# Fitting a nanobody to a tRNA-specific adenosine deaminase

The binding site on this tRNA-specific adenosine deaminase from Methylacidiphilum is largely helical, with nonpolar side chains scattered among charged ones. A binder must cover the nonpolar surface while leaving each nearby charge with either a partner or access to water.

Target sequence: MKTDQLEVDNYFMGKALEQAIEAFEKGEVPIGAVIVRDQKILGMGRNRVEECCDVTAHAEIEAIRNAQLLLGDWRLTATTMYVTKEPCLMCYGAILLSRIARVVFGIEDPKKGIFQPRTFFFNGGKKLEITSGIRSEESLELMKRFFFALRNKKRELPLCDIEIS

Starting nanobody (VHH): QVQLVESGGGLVQAGGSLRLSCAASESILSFGEMGWFRQAPGPEREFVATITPRIPLPYYRNSVKGRFTISRDNAKNTVYLQMNNMKPEDTAVYYCAADPPLYRVEGYKYAYWGQGTQVTVSS

Structure prediction before any mutation:
């Protein structure tokens, strides 16, 4: 069977998008992630910052924790993370520390240049492979819908409070 | 058992239009993605278009973008593929496919497939 990397990446980014949709439906910033090895999902996660009252409850962190629990090992060697939005500095750190080999993401963070991981190889560590822009239009659309709905709910809530009392 | 039933295939002249339907035997809200694949004479099915039924996010193969439109009707448990400006290279058997629930994903293959419907584009 002939399989190219783009087809595999598109498929598993779709799985990350399913997690992002769940986050959207739960009122969270719609970011999802899955961790894959040998074409099997080892862990998945979505944003839960509001749900858990925890600023670190990012999709990437949940996916890492779940993959580590499944494997019984903190090392996620030879794995690929698929995440709908470019990881922030915290999540890049967790990715590097867990020894994930490759990150594939959807929409870019315009601040990527500010947080370039230039110091993450201080002991001659293995280079992290990065692929960007996979199914980014879908990720962007979800983000746009989320923040538009959030603004509209905020405005409606003050009006309802005034009228009820 | 999930069943997917395609309809709407047939013969169409180049430049013409055709609409495929895929009816699911259960709520499509339980699937992560649904979509269409096609197989011309050859060994492999190729991706055509997918959609996420809960929040519709269409995704297209580049060669059909702008000509084909995927949509869904959750109340009817049906996904549609509107094919416009058809070309002879669109001739294939078109298959409807759907993802399993996330906890049942085993590899990168869609778990549920229809029987296929023939689409033939004459020049």
């Amino acid at each position: 069977m002939k399989t190219d990397q783009l087809e595999v990446d598109n498929y598993f980014m779709g799985k990350a998008l399913e997690q992002a949709i769940e986050a959207f439906e739960k009122g969270e910033v719609p970011i999802g992630a899955v961790i894959v090895r040998d074409q099997k999902i080892l862990g998945m996660g979505r944003n839960r910052v509001e749900e858990c009252c925890d600023v670190t409850a990012h999709a990437e962190i949940e996916a890492i924790r779940n993959a580590q629990l499944l494997l019984g090992d903190w090392r996620l060697t030879a794995t690929t993370m698929y995440v709908t939005k470019e990881p922030c500095l915290m999540c890049y750190g967790a990715i590097l520390l867990s020894r994930i080999a490759r990150v594939v993401f959807g929409i870019e963070d315009p601040k990527k240049g500010i947080f370039q991981p230039r110091t993450f190889f201080f002991n001659g560590g293995k280079k992290l492979e990065i692929t960007s822009g996979i199914r980014s239009e879908e990720s962007l659309e979800l983000m746009k819908r989320f923040f538009f709905a959030l603004r509209n709910k905020k405005r409606e809530l003050p009006l309802c409070d005034i009228e009820i009392s | 058992q999930v069943q997917l039933v395609e309809s709407g295939g047939g013969l169409v002249q180049a430049g013409g239009s055709l609409r495929l339907s895929c009816a699911a035997s259960e709520s499509i809200l339980s699937f992560g993605e649904m979509g269409w694949f096609r197989q011309a004479p050859g060994p492999e099915r190729e991706f055509v278009a997918t959609i996420t039924p809960r929040i519709p996010l269409p995704y297209y193969r580049n060669s059909v973008k702008g000509r084909f439109t995927i949509s869904r009707d959750n109340a009817k448990n049906t996904v549609y593929l509107q094919m416009n400006n058809m070309k002879p290279e669109d001739t294939a058997v078109y298959y409807c496919a759907a993802d399993p629930p996330l906890y049942r994903v085993e590899g990168y293959k869609y778990a549920y497939w229809g029987q296929g419907t023939q689409v033939t584009v004459s020049s």

Nothing here has been assayed: all structures and effects on binding are predictions. Numbering is sequential along each chain, and residues belong to the binder unless marked as the target's.

In the starting complex, the binder's CDR2 loop lies against target Ile21, Phe24 and the helix bearing Glu138 and Leu142. CDR3 covers the region around target Tyr11 and Lys15. Each variant is built from, and compared with, the best design so far, called the parent.

## P58T

With P58T, the binder likely ranks above the starting design. Proline and threonine at this CDR2 position both only graze target Glu138, and Arg54 loses its packing against target Ile21, so the contacts do not explain the gain. Removing the proline ring may let the backbone settle more comfortably. This variant becomes the parent.

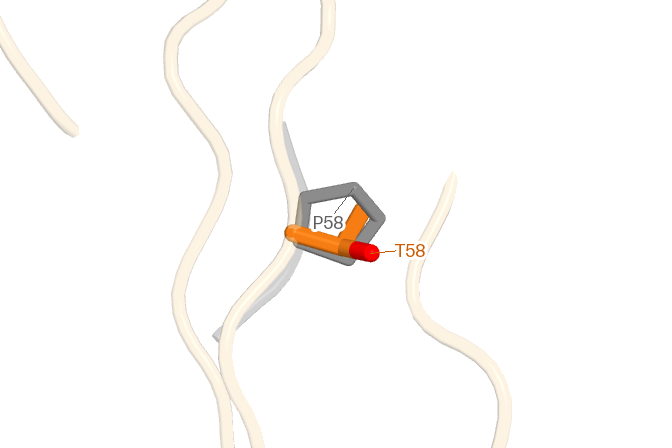
P58T, with the old side chain gray and the new one orange; target residues, blue in close-ups, are too distant to appear here. The close-ups each come from a single predicted structure, whose polar contacts are dashed; only those that persist from model to model count as bonds in the text.

## I55V/P56L/L57T

Modelling I55V/P56L/L57T against the target places it far below the parent. In the parent, Ile55 rests on target Ile21 and Phe24, Pro56 skims target Arg145, and Leu57 nestles among target Ile21, Glu138, Glu141 and Leu142. The variant has no reliable predicted pose. Trimming two nonpolar side chains while removing a proline may undo this patch, though no single mutation can be blamed. The parent is kept.

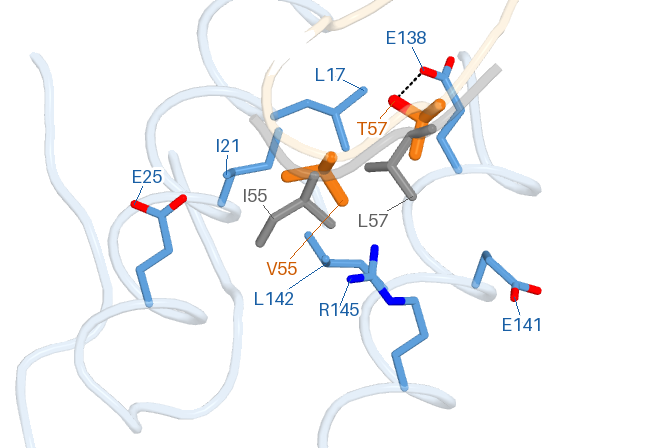
I55V and L57T near target Ile21, Glu138, Glu141 and Leu142.

## Y59R

Once Y59R is introduced, binding is expected to increase. Tyr59 in CDR2 hydrogen-bonds to target Asn10 and packs against target Asn10, Arg135 and Glu138. Arginine keeps the packing and trades the hydrogen bond for a salt bridge to target Glu138, which plausibly outweighs repulsion from target Arg135. Elsewhere, Lys109 gains a salt bridge to target Glu7. Y59R is carried forward.

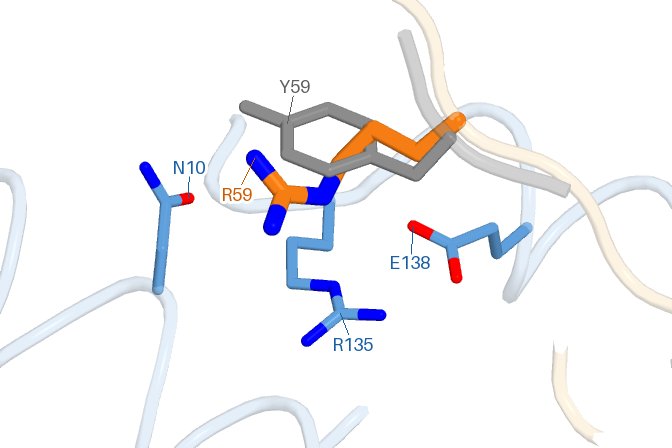
Y59R beside target Asn10, Arg135 and Glu138.

## L57F

Compared with the parent, L57F is predicted to be far worse. Leucine fits between target Ile21 and the helix carrying Leu142, whereas the phenylalanine variant cannot be placed with confidence. Both residues are hydrophobic, so shape is the likely problem: a broad, rigid ring may not fit where a branched chain does. Leu57 stays.

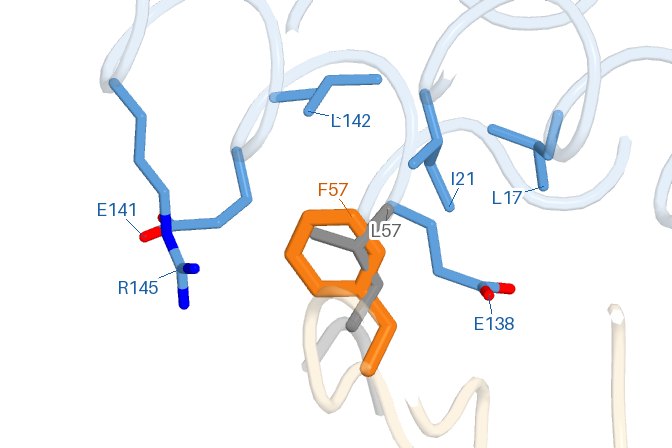
L57F among target Leu17, Ile21, Glu138 and Leu142.

## T52A/L57Y

The prediction for T52A/L57Y is a large setback. Thr52 and Leu57 of CDR2 both touch target Ile21 in the parent, and no dependable complex emerges for the variant. This agrees with an aromatic ring being unwelcome at position 57, although shortening Thr52 may also contribute. Neither mutation is kept.

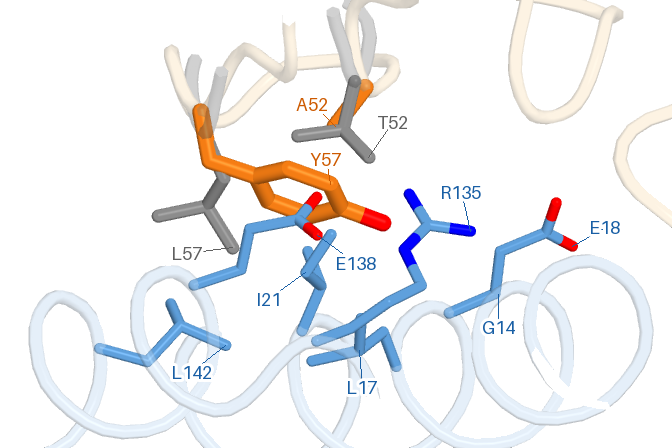
T52A/L57Y with target Leu17, Glu18, Ile21 and Leu142.

## S30R/I55F/K109S

By the model's reckoning, S30R/I55F/K109S is a much weaker binder than the parent. Position 30 in CDR1 makes no lasting contact either way. Phe55 retains isoleucine's packing against target Ile21, Phe24 and Leu142 and adds target Arg145. In CDR3, Ser109 gives up the salt bridge to target Glu7 and merely brushes target Tyr11. The lost ion pair or the bulky ring might be responsible, but their effects cannot be separated. The parent stands.

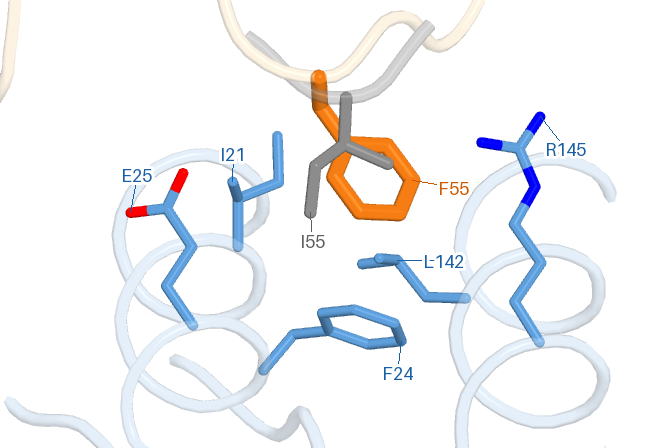
I55F near target Ile21, Phe24, Leu142 and Arg145.

## D99E

With D99E, the binder likely ranks far below the parent. Asp99 in CDR3 packs against and hydrogen-bonds to target Tyr11 while forming a salt bridge with target Lys15. Glutamate preserves the charge, yet the variant finds no convincing pose. One extra methylene probably pushes the carboxylate out of register with its partners. Asp99 is retained.

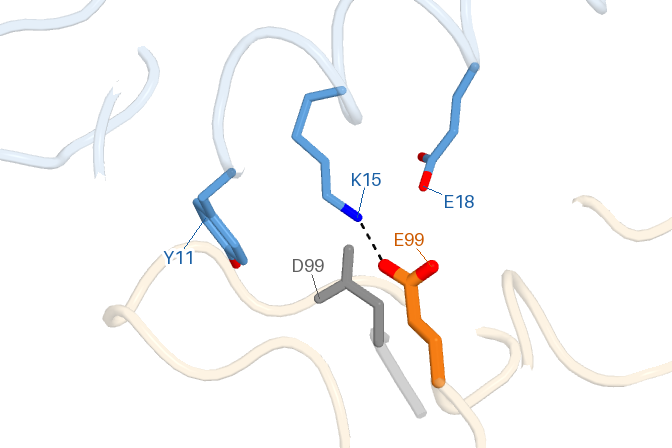
D99E beside target Tyr11, Lys15 and Glu18.

## R59K

Computed against the target, R59K falls far below the parent. Lysine still lies against target Arg135 and Glu138, but loses the salt bridge to the latter and the contact with target Asn10. The bridge from Lys109 to target Glu7 also disappears. Positive charge alone seems insufficient, and arginine's longer reach and flat guanidinium group may be what suit this spot. Arg59 stays.

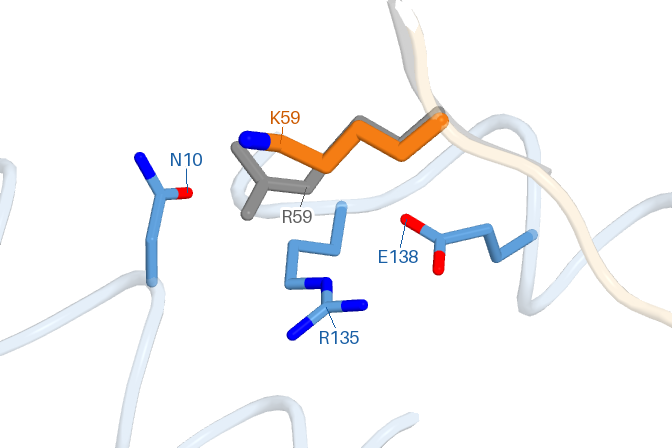
R59K with target Asn10, Arg135 and Glu138.

## L57T/R59T

When L57T/R59T is introduced, binding is expected to decrease sharply. The variant's position on the target is uncertain. Threonine is probably too short to replace either the packing of Leu57 around target Ile21 and Leu142 or the salt bridge from Arg59 to target Glu138. Both mutations are dropped.

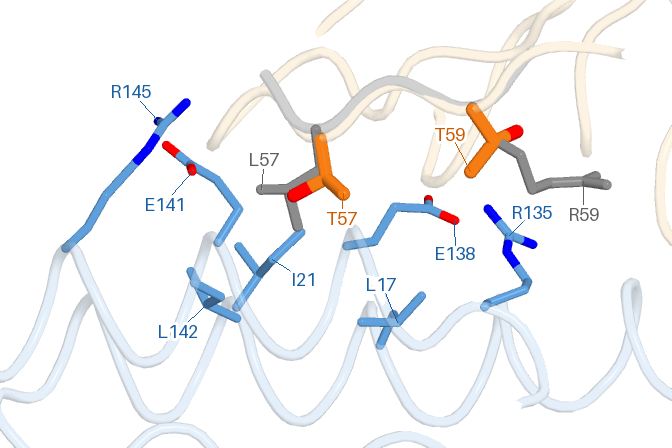
L57T/R59T laid onto the earlier design's pose, near target Ile21, Arg135, Glu138 and Leu142.

## L57A/Y108F

Set against the parent, L57A/Y108F is predicted to be far worse. In the parent, Tyr108 of CDR3 lies among target Thr3, Glu7, Val8, Tyr11, Phe12 and Gln39. Phenylalanine removes only its hydroxyl, whereas alanine removes most of the Leu57 side chain. Lost leucine packing is a plausible cause, but without a trustworthy pose or a separate Y108F variant, the hydroxyl's role remains open. The parent is unchanged.

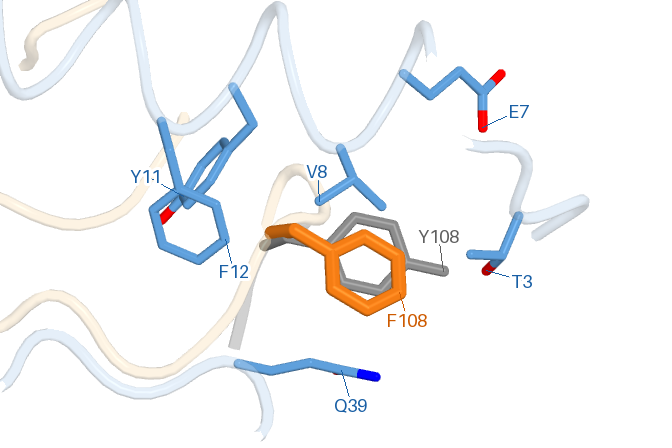
Y108F among target Thr3, Val8, Tyr11, Phe12 and Gln39.

## P53I/I55L

The prediction for P53I/I55L is an improvement. Neither residue at position 53 steadily touches the target. Leu55 keeps the contacts with target Ile21, Phe24 and Leu142 and also reaches target Arg145, while Leu102 loses a backbone hydrogen bond to target Glu18. Phe55 touches the same residues in an unfavorable variant, so the added contact is an incomplete explanation. Leucine's shape or a loop freed of Pro53 may help. Both mutations are carried forward.

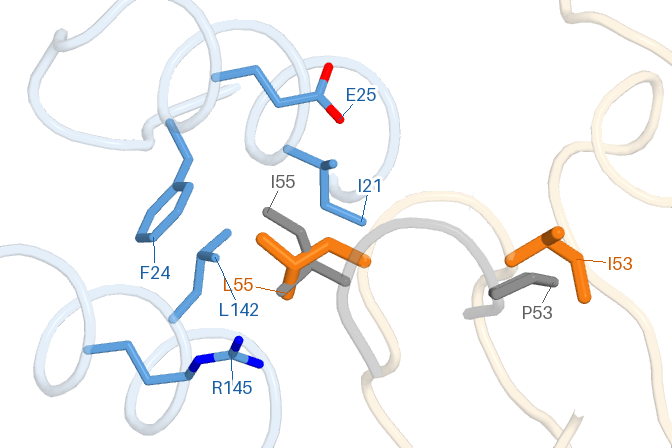
P53I/I55L with target Ile21, Phe24, Leu142 and Arg145.

## L102F

By the model's reckoning, L102F binds about as well as the parent. Leu102 in CDR3 contacts target Lys15, Gln19 and Met44, whereas phenylalanine makes no persistent contact. Pro101 gains packing against target Glu18, and Leu55 loses its contact with target Ile21. The even result suggests that Leu102's packing is dispensable or compensated. The parent is kept.

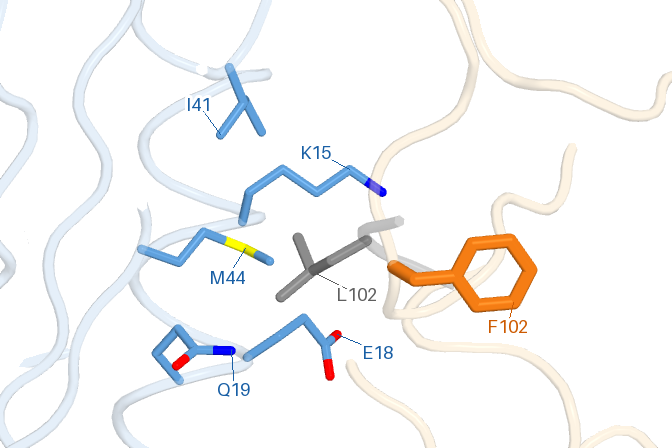
L102F with target Lys15, Glu18, Gln19 and Met44.

## Y103R/V105G/K109Q

With Y103R/V105G/K109Q, the binder likely ranks above the parent. Within CDR3, Tyr103 has no stable contact, and arginine only grazes target Tyr11 and Ile41. Val105 packs against those same residues, whereas glycine just skims target Gln39 and Lys40. Position 109 brushes target Tyr11 before and after, and Tyr108 loses contact with target Phe12. These contacts do not account for the gain, which might reflect a more favorable loop conformation. All three mutations enter the parent.

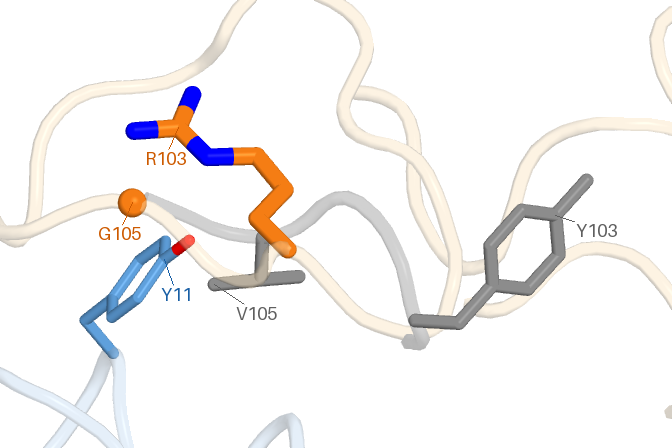
V105G and Y103R near target Tyr11, with the old binder laid onto the new pose.

## R103S

Modelling R103S places it below the parent. Like arginine, serine makes only glancing contact with target Tyr11 and Ile41, and it also brushes target Lys15. The contacts offer no clear cause, though arginine's charge could act at longer range. Arg103 stays.

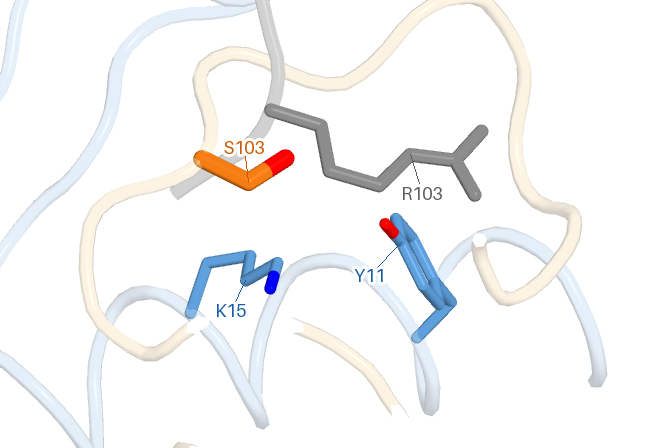
R103S beside target Tyr11 and Lys15.

## G32A/L57A/G107N

Once G32A/L57A/G107N is introduced, binding is expected to fall steeply. Ala32 in CDR1 packs against target Glu18, which glycine only grazes. Of leucine's partners, however, Ala57 retains only target Glu138, and Asn107 loses the backbone hydrogen bond between Gly107 and target Gln39.

Thr52 trades packing against target Ile21 for hydrogen bonds to target Arg135 and Glu138, framework Phe47 meets target Glu7, and Leu55 leaves target Phe24 and Leu142. The new contacts apparently cannot repay these losses, and the parent is retained.

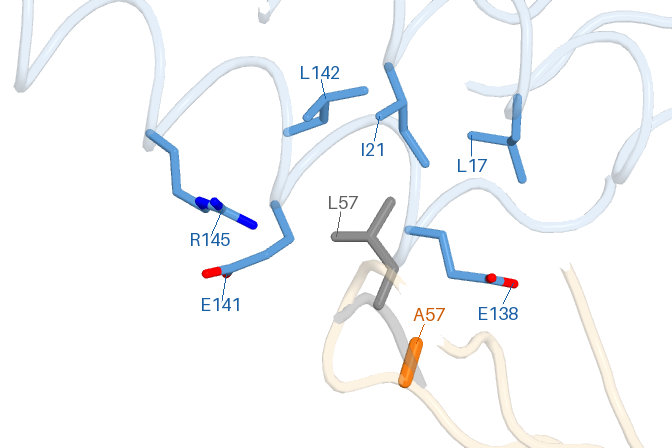
L57A among target Ile21, Glu138, Glu141 and Leu142.

## What this target wants from a binder

The best design carries P53I/I55L/P58T/Y59R/Y103R/V105G/K109Q. It is predicted to bind far better than the starting nanobody, and its interface is modelled with confidence.

Final sequence: QVQLVESGGGLVQAGGSLRLSCAASESILSFGEMGWFRQAPGPEREFVATITIRLPLTRYRNSVKGRFTISRDNAKNTVYLQMNNMKPEDTAVYYCAADPPLRRGEGYQYAYWGQGTQVTVSS

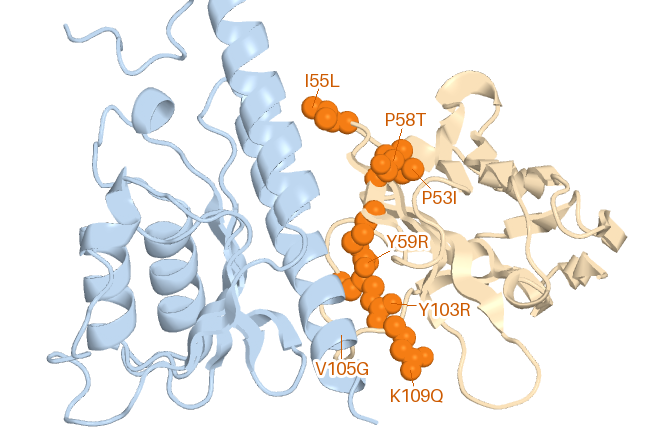
The final complex, with the target pale blue, the binder pale orange and side chains that differ from the start as orange spheres.

In CDR2, the predictions favor branched nonpolar side chains: Leu57 against target Ile21 and Leu142, and Leu55, introduced together with Ile53, against target Phe24. They also favor threonine over proline at position 58, and arginine at 59 to pair with target Glu138.

In CDR3, they favor the short acid Asp99 for target Tyr11 and Lys15. The preferred design also keeps the aromatic rings of Tyr108 and Tyr110 against target Tyr11, and the Gly107 backbone bonded to target Gln39. Arginine is preferred to serine at 103, while position 102 tolerates phenylalanine.

The changes to avoid are an aromatic ring at 57 and probably a small residue there too, although small ones appear only alongside other mutations. D99E and R59K should also be avoided, since both preserve charge yet are predicted to weaken binding greatly.